# Reshaping a helical minibinder against LolB

A tyrosine sits on a strand of LolB, a bacterial outer-membrane lipoprotein, offering a binder both an aromatic ring and a hydroxyl group. Around it lie charged residues, leucines and a proline-rich loop.

Target sequence: MKKWCRWIVGLGTVAALAACAPAARGTAERLRISARDAEREAHTVAASWQRDATLRYLEGEGVAADGYVQRERGFWRLVYQAPGRADQLAVTVTPVKLEQVTRPAQSPPGIVLGDAQLAAWVDSPQVMDSVKAAGAATLLAGGDAALSLLLVPLRPPQWTVRLARGSESREWQVNAVTGAGIP

Starting binder, 70 residues: LAGMSRAQLEELERKLEKAIAWVERKQEELERNAGKDGNETEREHDRGDLRAAKVMLEHVLRQVRARLAQ

Backbone model:
């Protein structure tokens, strides 16, 4: 029985090593996503919808203070437009799902704005670093405020960060190319 | 904005103010209807579109007003 008992202990060690292997892939590690993570997935869908589709704006709702959307709440939504189409594609991305819909835009009649293509822009975690440095850190430490992000194609492109608690809100603007706060 | 006369800037300012007012009315209408007709997904999309439109319009309005102040 002496060799058999040592053999069983060695087998248990091998099973523990096999249990560690599944954590090596991004699928198991997709617990949270940044705006760029969401755009990477949404871009594939947008290219299938229309080859020359361009990102019109990106929003995040229920974003965590680190600039990520987690599995439990929040989402990124990316809206695409293309030449020769009257509709636009909205792609909603979370760590666990991707949904898409085509729909008309809600915009004021008689004014067309924001046709600039979003090309270079800093990711949401860097944006959150900037707004924390600009005074958001204390408010975020309170833990019960709602955080939303919006990337729009201004010149230069701009992130708007809104932090709201009840009827109170504060906003920060960030240059999306440099990551610097806009006064 | 470059090359616009003061009169053109003032007209653009008025158009932008009207457009922003329109967006704000739609945002108010959207929130009054929240939870009432069961189209909450469509309302979420409309909310995003209106928010993005407002940011863009307000940005241009600030530029116009800055030029008029010179």
């Amino acid at each position: 029985m002496k060799k058999w008992c040592r053999w069983i202990v060695g087998l248990g060690t091998v099973a523990a090593l096999a249990a560690c292997a599944p954590a090596a892939r991004g699928t198991a590690e997709r617990l949270r996503i940044s705006a760029r993570d969401a755009e990477r997935e949404a871009h594939t869908v947008a290219a299938s919808w229309q080859r020359d589709a361009t990102l019109r704006y990106l929003e995040g709702e229920g974003v965590a203070a680190d600039g990520y959307v987690q599995r439990e709440r929040g989402f990124w939504r990316l809206v695409y437009q293309a030449p020769g189409r009257a509709d636009q594609l909205a792609v909603t991305v979370t760590p666990v799902k991707l949904e898409q819909v085509t729909r008309p835009a809600q915009s004021p009649p008689g004014i067309v704005l924001g046709d600039a293509q979003l090309a270079a822009w800093v990711d949401s975690p860097q944006v959150m670093d900037s707004v924390k440095a600009a005074g958001a850190a204390t408010l975020l430490a309170g833990g019960d405020a709602a955080l939303s992000l919006l990337l729009v194609p201004l010149r230069p492109p701009q992130w708007t960060v809104r932090l709201a608690r009840g009827s109170e809100s504060r906003e920060w603007q960030v240059n999306a190319v440099t990551g610097a706060g806009i006064p | 904005l470059a090359g616009m006369s003061r009169a053109q800037l003032e007209e653009l300012e008025r158009k932008l103010e009207k457009a922003i007012a329109w967006v704000e009315r739609k945002q108010e209408e959207l929130e009054r209807n929240a939870g009432k007709d069961g189209n909450e997904t469509e309302r979420e999309h409309d909310r995003g579109d209106l928010r993005a439109a407002k940011v863009m319009l307000e940005h241009v309005l600030r530029q116009v007003r800055a030029r008029l102040a010179q």

All structures and binding outcomes here are computed rather than measured.

The binder's second helix crosses that tyrosine, target Y57, while its first helix rests on target P108 and P109. Each design modifies the parent sequence, meaning the best so far, and its swaps carry forward only if they improve on it.

## Design 1: W22V

Relative to the parent sequence, W22V leaves the predicted association unaltered. In helix 1, tryptophan covers target S107, P108 and P109, whereas valine reaches only P109. New contacts elsewhere, including binder L16 against target I111, may compensate.

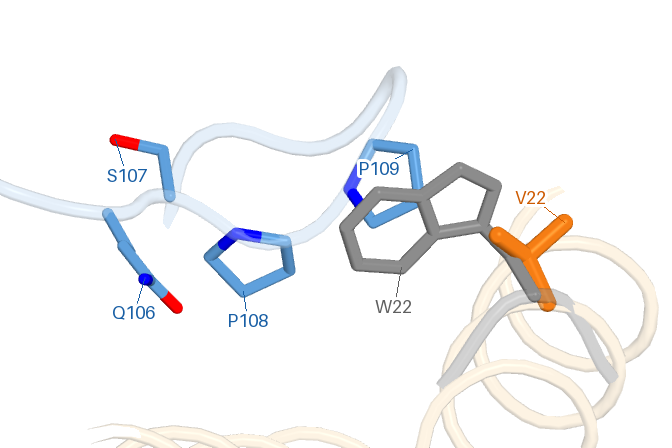
W22V beside target S107, P108 and P109, with the old side chain gray, the new one orange and target residues blue. These views use one predicted model apiece and draw its polar contacts as dashes; the text goes by what most predictions agree on, which may be fewer bonds.

## Design 2: D49H

Given D49H, the binder is predicted to bind worse. In helix 2, aspartate hydrogen-bonds to target Y57 and Q88 and forms a salt bridge with R103. Histidine keeps the backbone hydrogen bonds but loses these side-chain links, suggesting that the carboxylate matters.

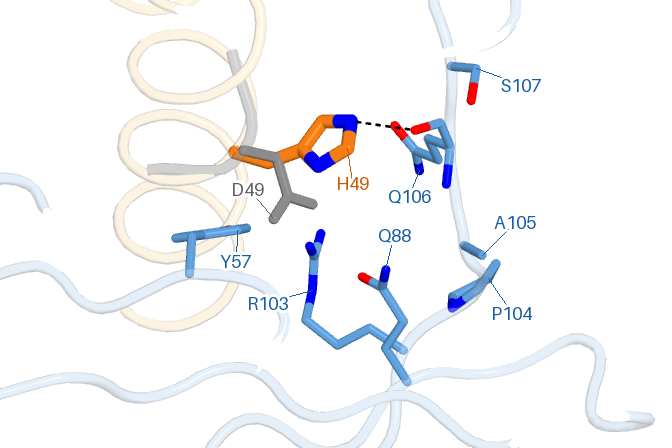
D49H with target Y57, Q88, R103 and Q106.

## Design 3: D46E, R51E and A53L

Together, D46E, R51E and A53L look like a non-event for predicted binding. Binder position 46 loses its salt bridge to target R103, position 51 trades target E61 for R162, and the new leucine leans on target P108. Losses and gains may cancel.

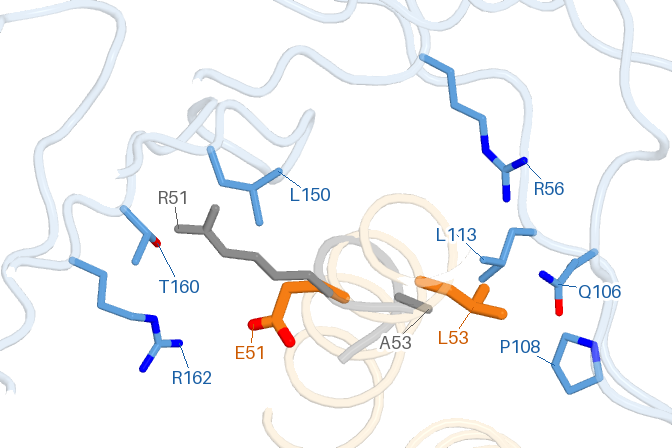
R51E and A53L with target P108, L150 and R162.

## Design 4: D49K, R51D and L57Q

The bottom line on D49K, R51D and L57Q is far poorer predicted binding. No reliable pose emerges, so the new contacts are unknown. The charge reversals plausibly repel target R103 and E61, while glutamine replaces a leucine that nestles against target I111 and L113.

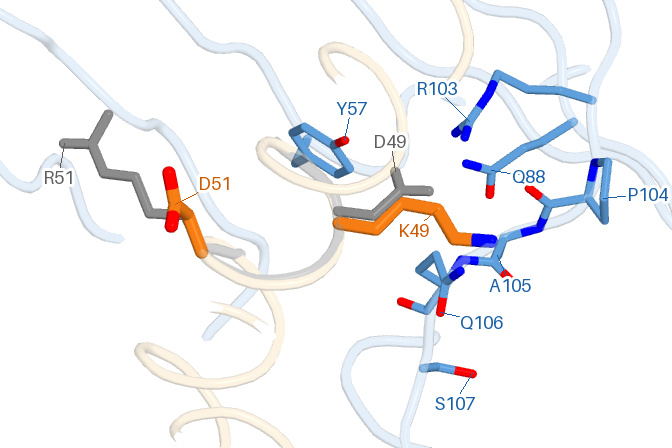
D49K and R51D laid onto the earlier design's pose, with target Y57, Q88 and R103.

## Design 5: K26E, D46N and M56R

Compared with the parent sequence, K26E, D46N and M56R strengthen the predicted association. Binder position 26 makes no lasting contact before or after. Binder N46 hydrogen-bonds to target R103 in place of a salt bridge, which binder E42 now supplies. Arginine retains methionine's packing against target L113, V152 and L154, though not G114 or P153. No single swap can take the credit, and all three carry forward.

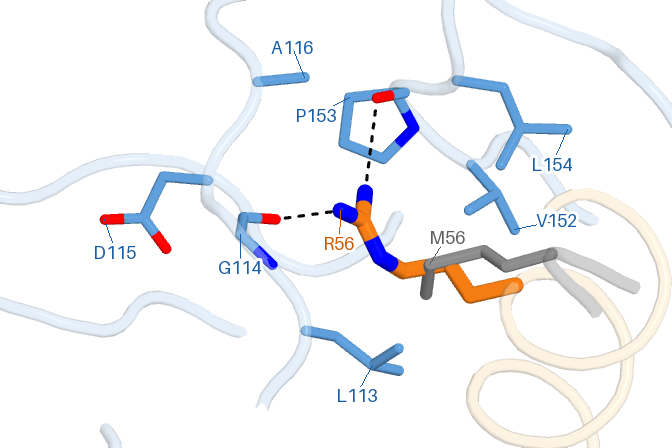
M56R with target L113, D115, V152 and L154.

## Design 6: K15V, L16A and D49T

With K15V, L16A and D49T, the binder is expected to bind far worse. It cannot be placed confidently on the target. Threonine lacks the charge that pairs with target R103, and alanine shortens a side chain resting on target I111, which binder K15 only grazes. Either loss could contribute.

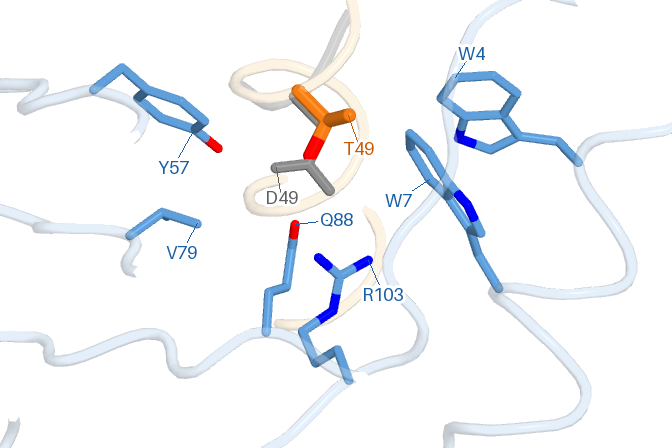
D49T laid onto the earlier design's pose, with target Y57, Q88 and R103.

## Design 7: E44S

E44S reads as a gain for predicted binding. In helix 2, glutamate lies against target F75 and forms a salt bridge with R77; serine simply hydrogen-bonds to R77. A short polar side chain may meet this arginine with less loss of flexibility, although the contacts alone do not explain the gain. E44S joins the parent sequence.

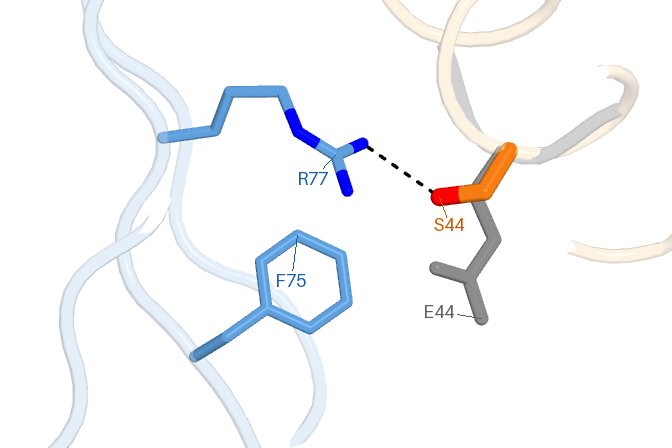
E44S with target F75 and R77.

## Design 8: G48L

The verdict on G48L is that predicted binding is unaffected. Leucine reaches target Y57, E59 and R77, where glycine makes little contact. However, binder D49 loses its backbone hydrogen bond to target Y57, perhaps offsetting the added packing.

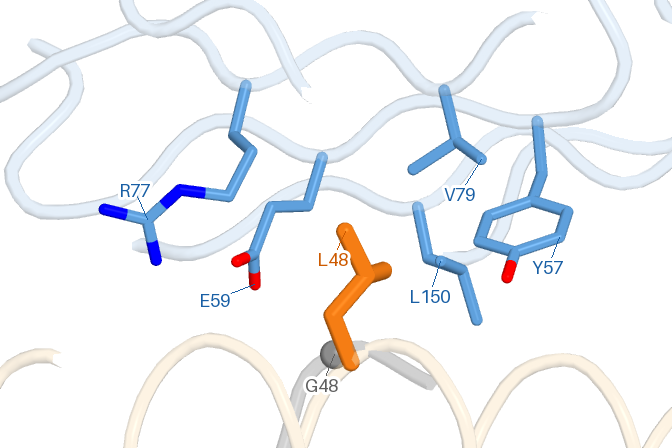
G48L with target Y57, E59 and R77.

## Design 9: L16R, N33S and D37N

Against the parent sequence, L16R, N33S and D37N do not alter the modelled association. Arginine contacts target I111 as leucine does, presumably through its hydrocarbon stem. Binder positions 33 and 37 have no stable partner either way.

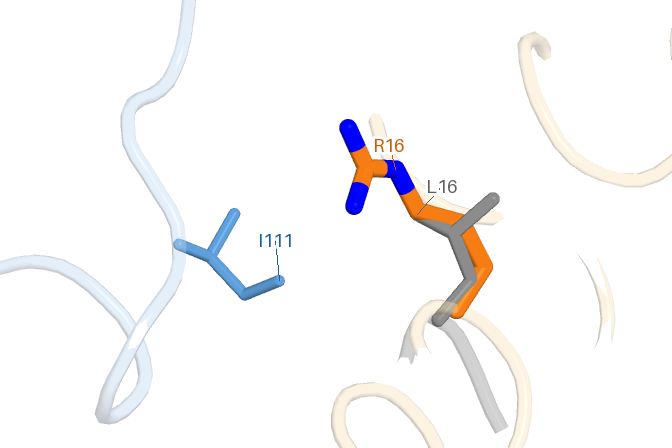
L16R with target I111.

## Design 10: D37E

A binder given D37E is predicted to bind no differently. Neither acid at this loop position holds a target contact, so the extra methylene probably has nothing to act on.

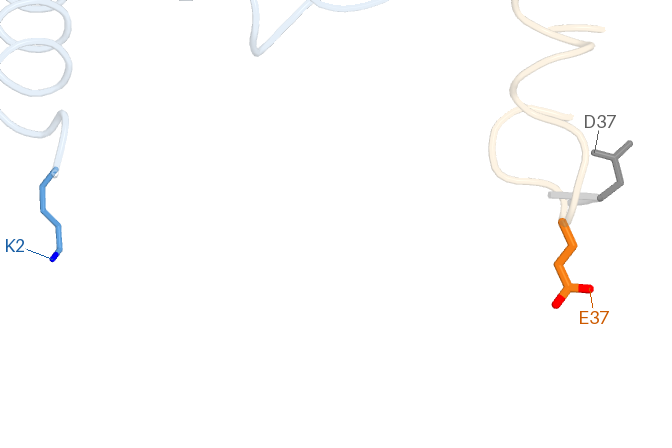
D37E with target K2.

## Design 11: R51A

R51A amounts to a non-event for computed binding. Arginine forms a salt bridge with target E61, hydrogen-bonds to S148 and lies across L150; alanine merely brushes L150. These interactions may earn little because burying charged groups also costs them their surrounding water.

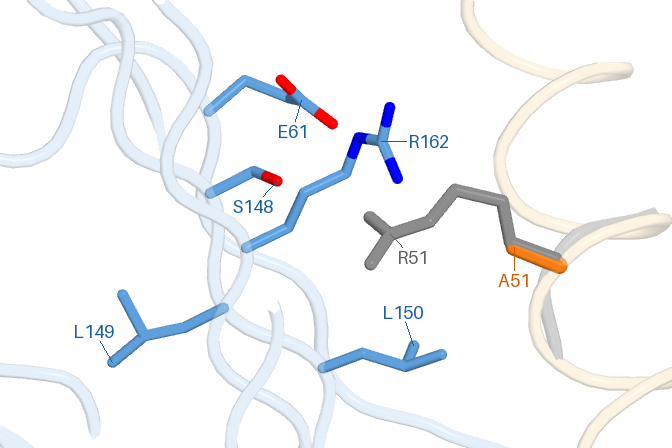
R51A with target E61, S148 and L150.

## Design 12: L12R, E26D and A52Y

The upshot of L12R, E26D and A52Y is unchanged predicted binding. Binder R12 gains a hydrogen bond to the backbone of target G110, and position 26 stays unengaged. Tyrosine extends alanine's contact with target Y57 to target R56 and V152. Meanwhile, binder W22 and V23 lose target P108, possibly balancing the gains.

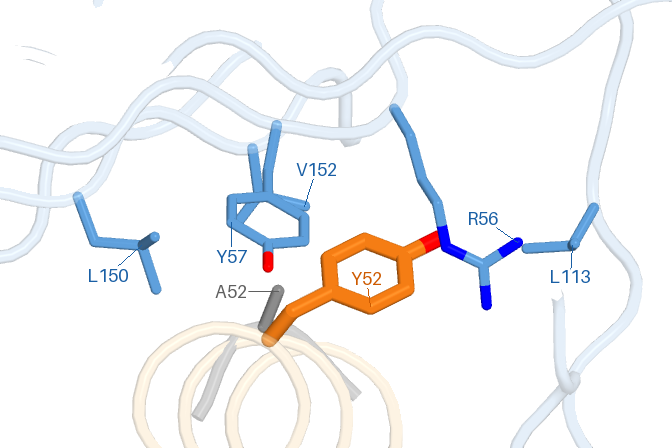
A52Y with target R56, Y57 and V152.

## Design 13: L50Y

Relative to the parent sequence, L50Y makes no difference to the predicted association. Tyrosine reaches target Q106, where leucine has no consistent partner. Other contacts shift both ways, with no evident net benefit.

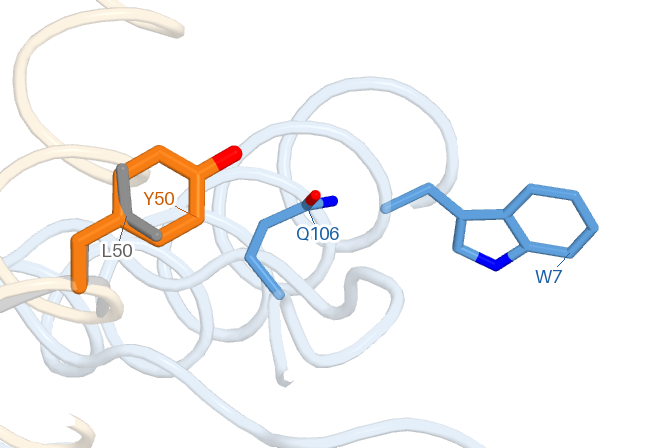
L50Y with target W7 and Q106.

## Design 14: E42N

If given E42N, the binder is expected to bind about as well. A hydrogen bond replaces the salt bridge to target R103, suggesting that a neutral polar group suffices here.

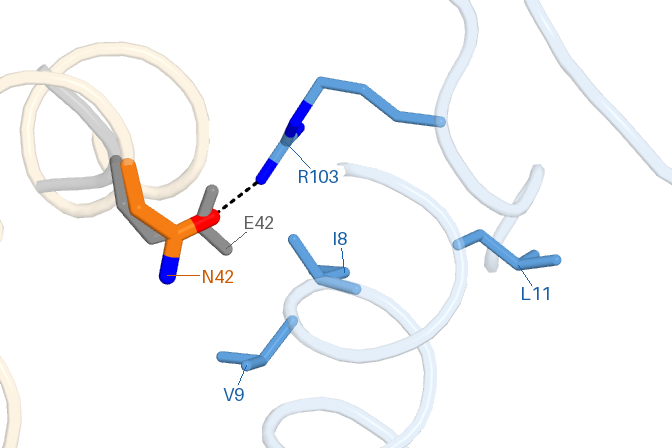
E42N with target I8, V9, L11 and R103.

## Design 15: R43K

R43K appears neutral for predicted binding. The swap conserves charge at a helix 2 position where neither residue steadily engages the target.

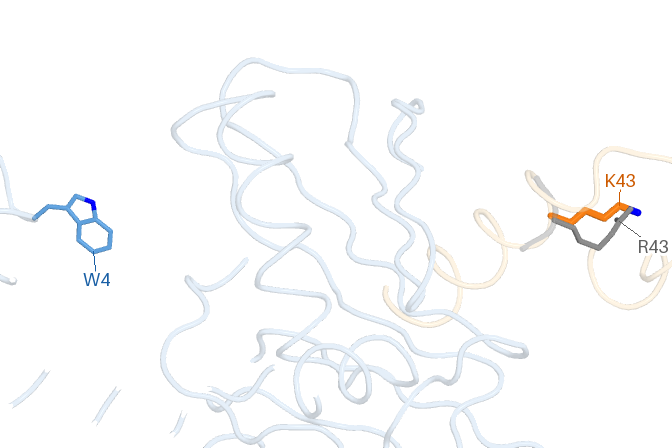
R43K with target W4.

## Design 16: E26P, L50D and A52M

The bottom line on E26P, L50D and A52M is much poorer modelled binding. Methionine keeps target Y57 and adds P153, aspartate skims target Q106, and binder E42 loses its salt bridge to target R103. Proline has no regular target contact, but lacks a backbone NH and may disrupt helix 1. The swaps' separate effects are unresolved.

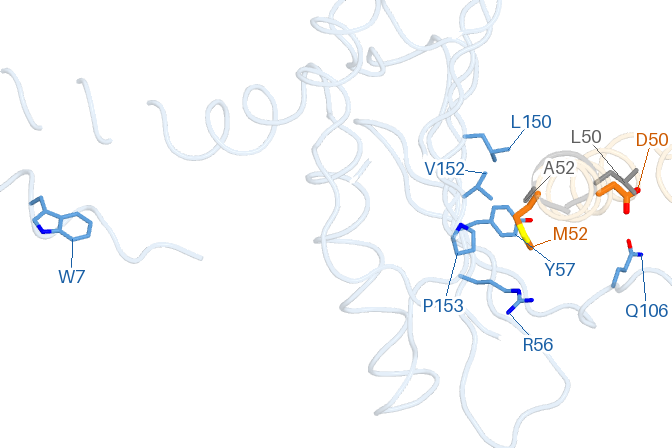
A52M and L50D with target Y57, Q106 and P153.

## Design 17: W22Y, G48Q and A52Y

Compared with the parent sequence, W22Y, G48Q and A52Y greatly weaken the predicted association. Binder Q48 and Y52 add hydrogen bonds to the target's R77 backbone and D115, respectively, while position 22 loses target P108. Binder D49 also loses its bond to target Q88 and its backbone bond with Y57. Enlarging positions 48 and 52 together may dislodge this aspartate, since each accepts bulk in separate designs.

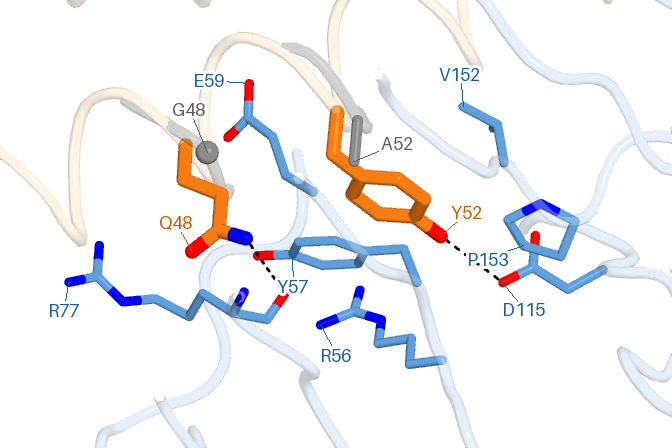
A52Y and G48Q with target Y57, E59, R77 and D115.

## Design 18: K15W, A52M and A53V

Given K15W, A52M and A53V, the binder is expected to bind worse. Each adds packing: tryptophan on target G110 and I111, methionine on target R56, and valine on target P108. Yet binder L16 loses target I111, binder V55 loses target L150, and binder R56 loses its hydrogen bond to the backbone of target R56. The added bulk may displace better-fitting contacts.

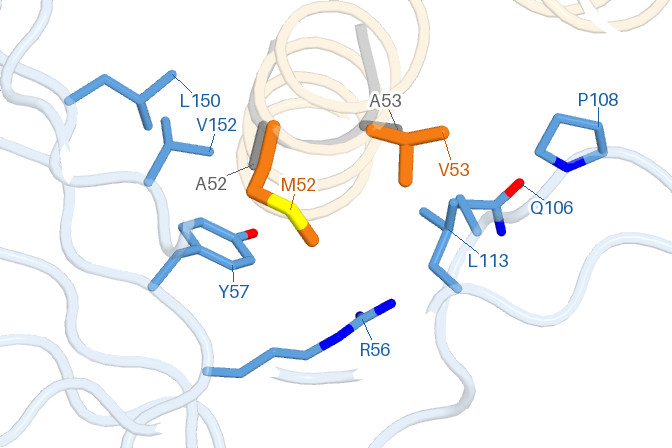
A52M and A53V with target R56, Y57 and P108.

## K26E, E44S, D46N and M56R together

The best design overall is design 7, which carries these four swaps. It has a confidently modelled interface and is predicted to bind better than the start.

Final sequence: LAGMSRAQLEELERKLEKAIAWVEREQEELERNAGKDGNETERSHNRGDLRAAKVRLEHVLRQVRARLAQ

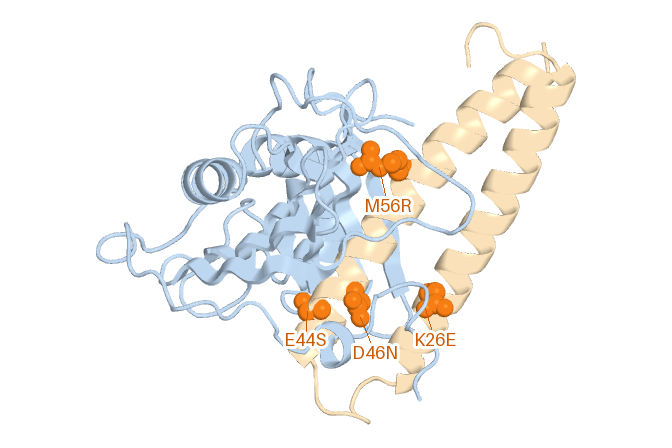
The whole final complex, with the target pale blue, the binder pale orange and the side chains that differ from the start as orange spheres.

## What LolB wants from a binder

Above all, the predictions favor aspartate at binder position 49, engaging target Y57, Q88 and R103. Every design replacing it is predicted to fare worse, although only D49H tests it alone. The predictions also favor serine over glutamate at position 44, facing target R77. Binder E26, N46 and R56 are favored as a group; in the final model, that arginine combines packing on target L113 and L154 with a salt bridge to D115.

Hydrophobic side chains complete the modelled interface. Binder L16, W22, V23 and L57 cover the target loop from P108 to L113, while binder A52 meets target Y57 and binder V55 meets target L150 and V152. There is latitude, since W22V, E42N, G48L, L50Y and R51A are each tolerated alone.

The predictions argue against disturbing binder D49 and, less certainly because the swaps come in groups, against proline within helix 1, methionine at position 52, or bulk at both 48 and 52. They favor preserving the aspartate's polar network over simply adding contacts.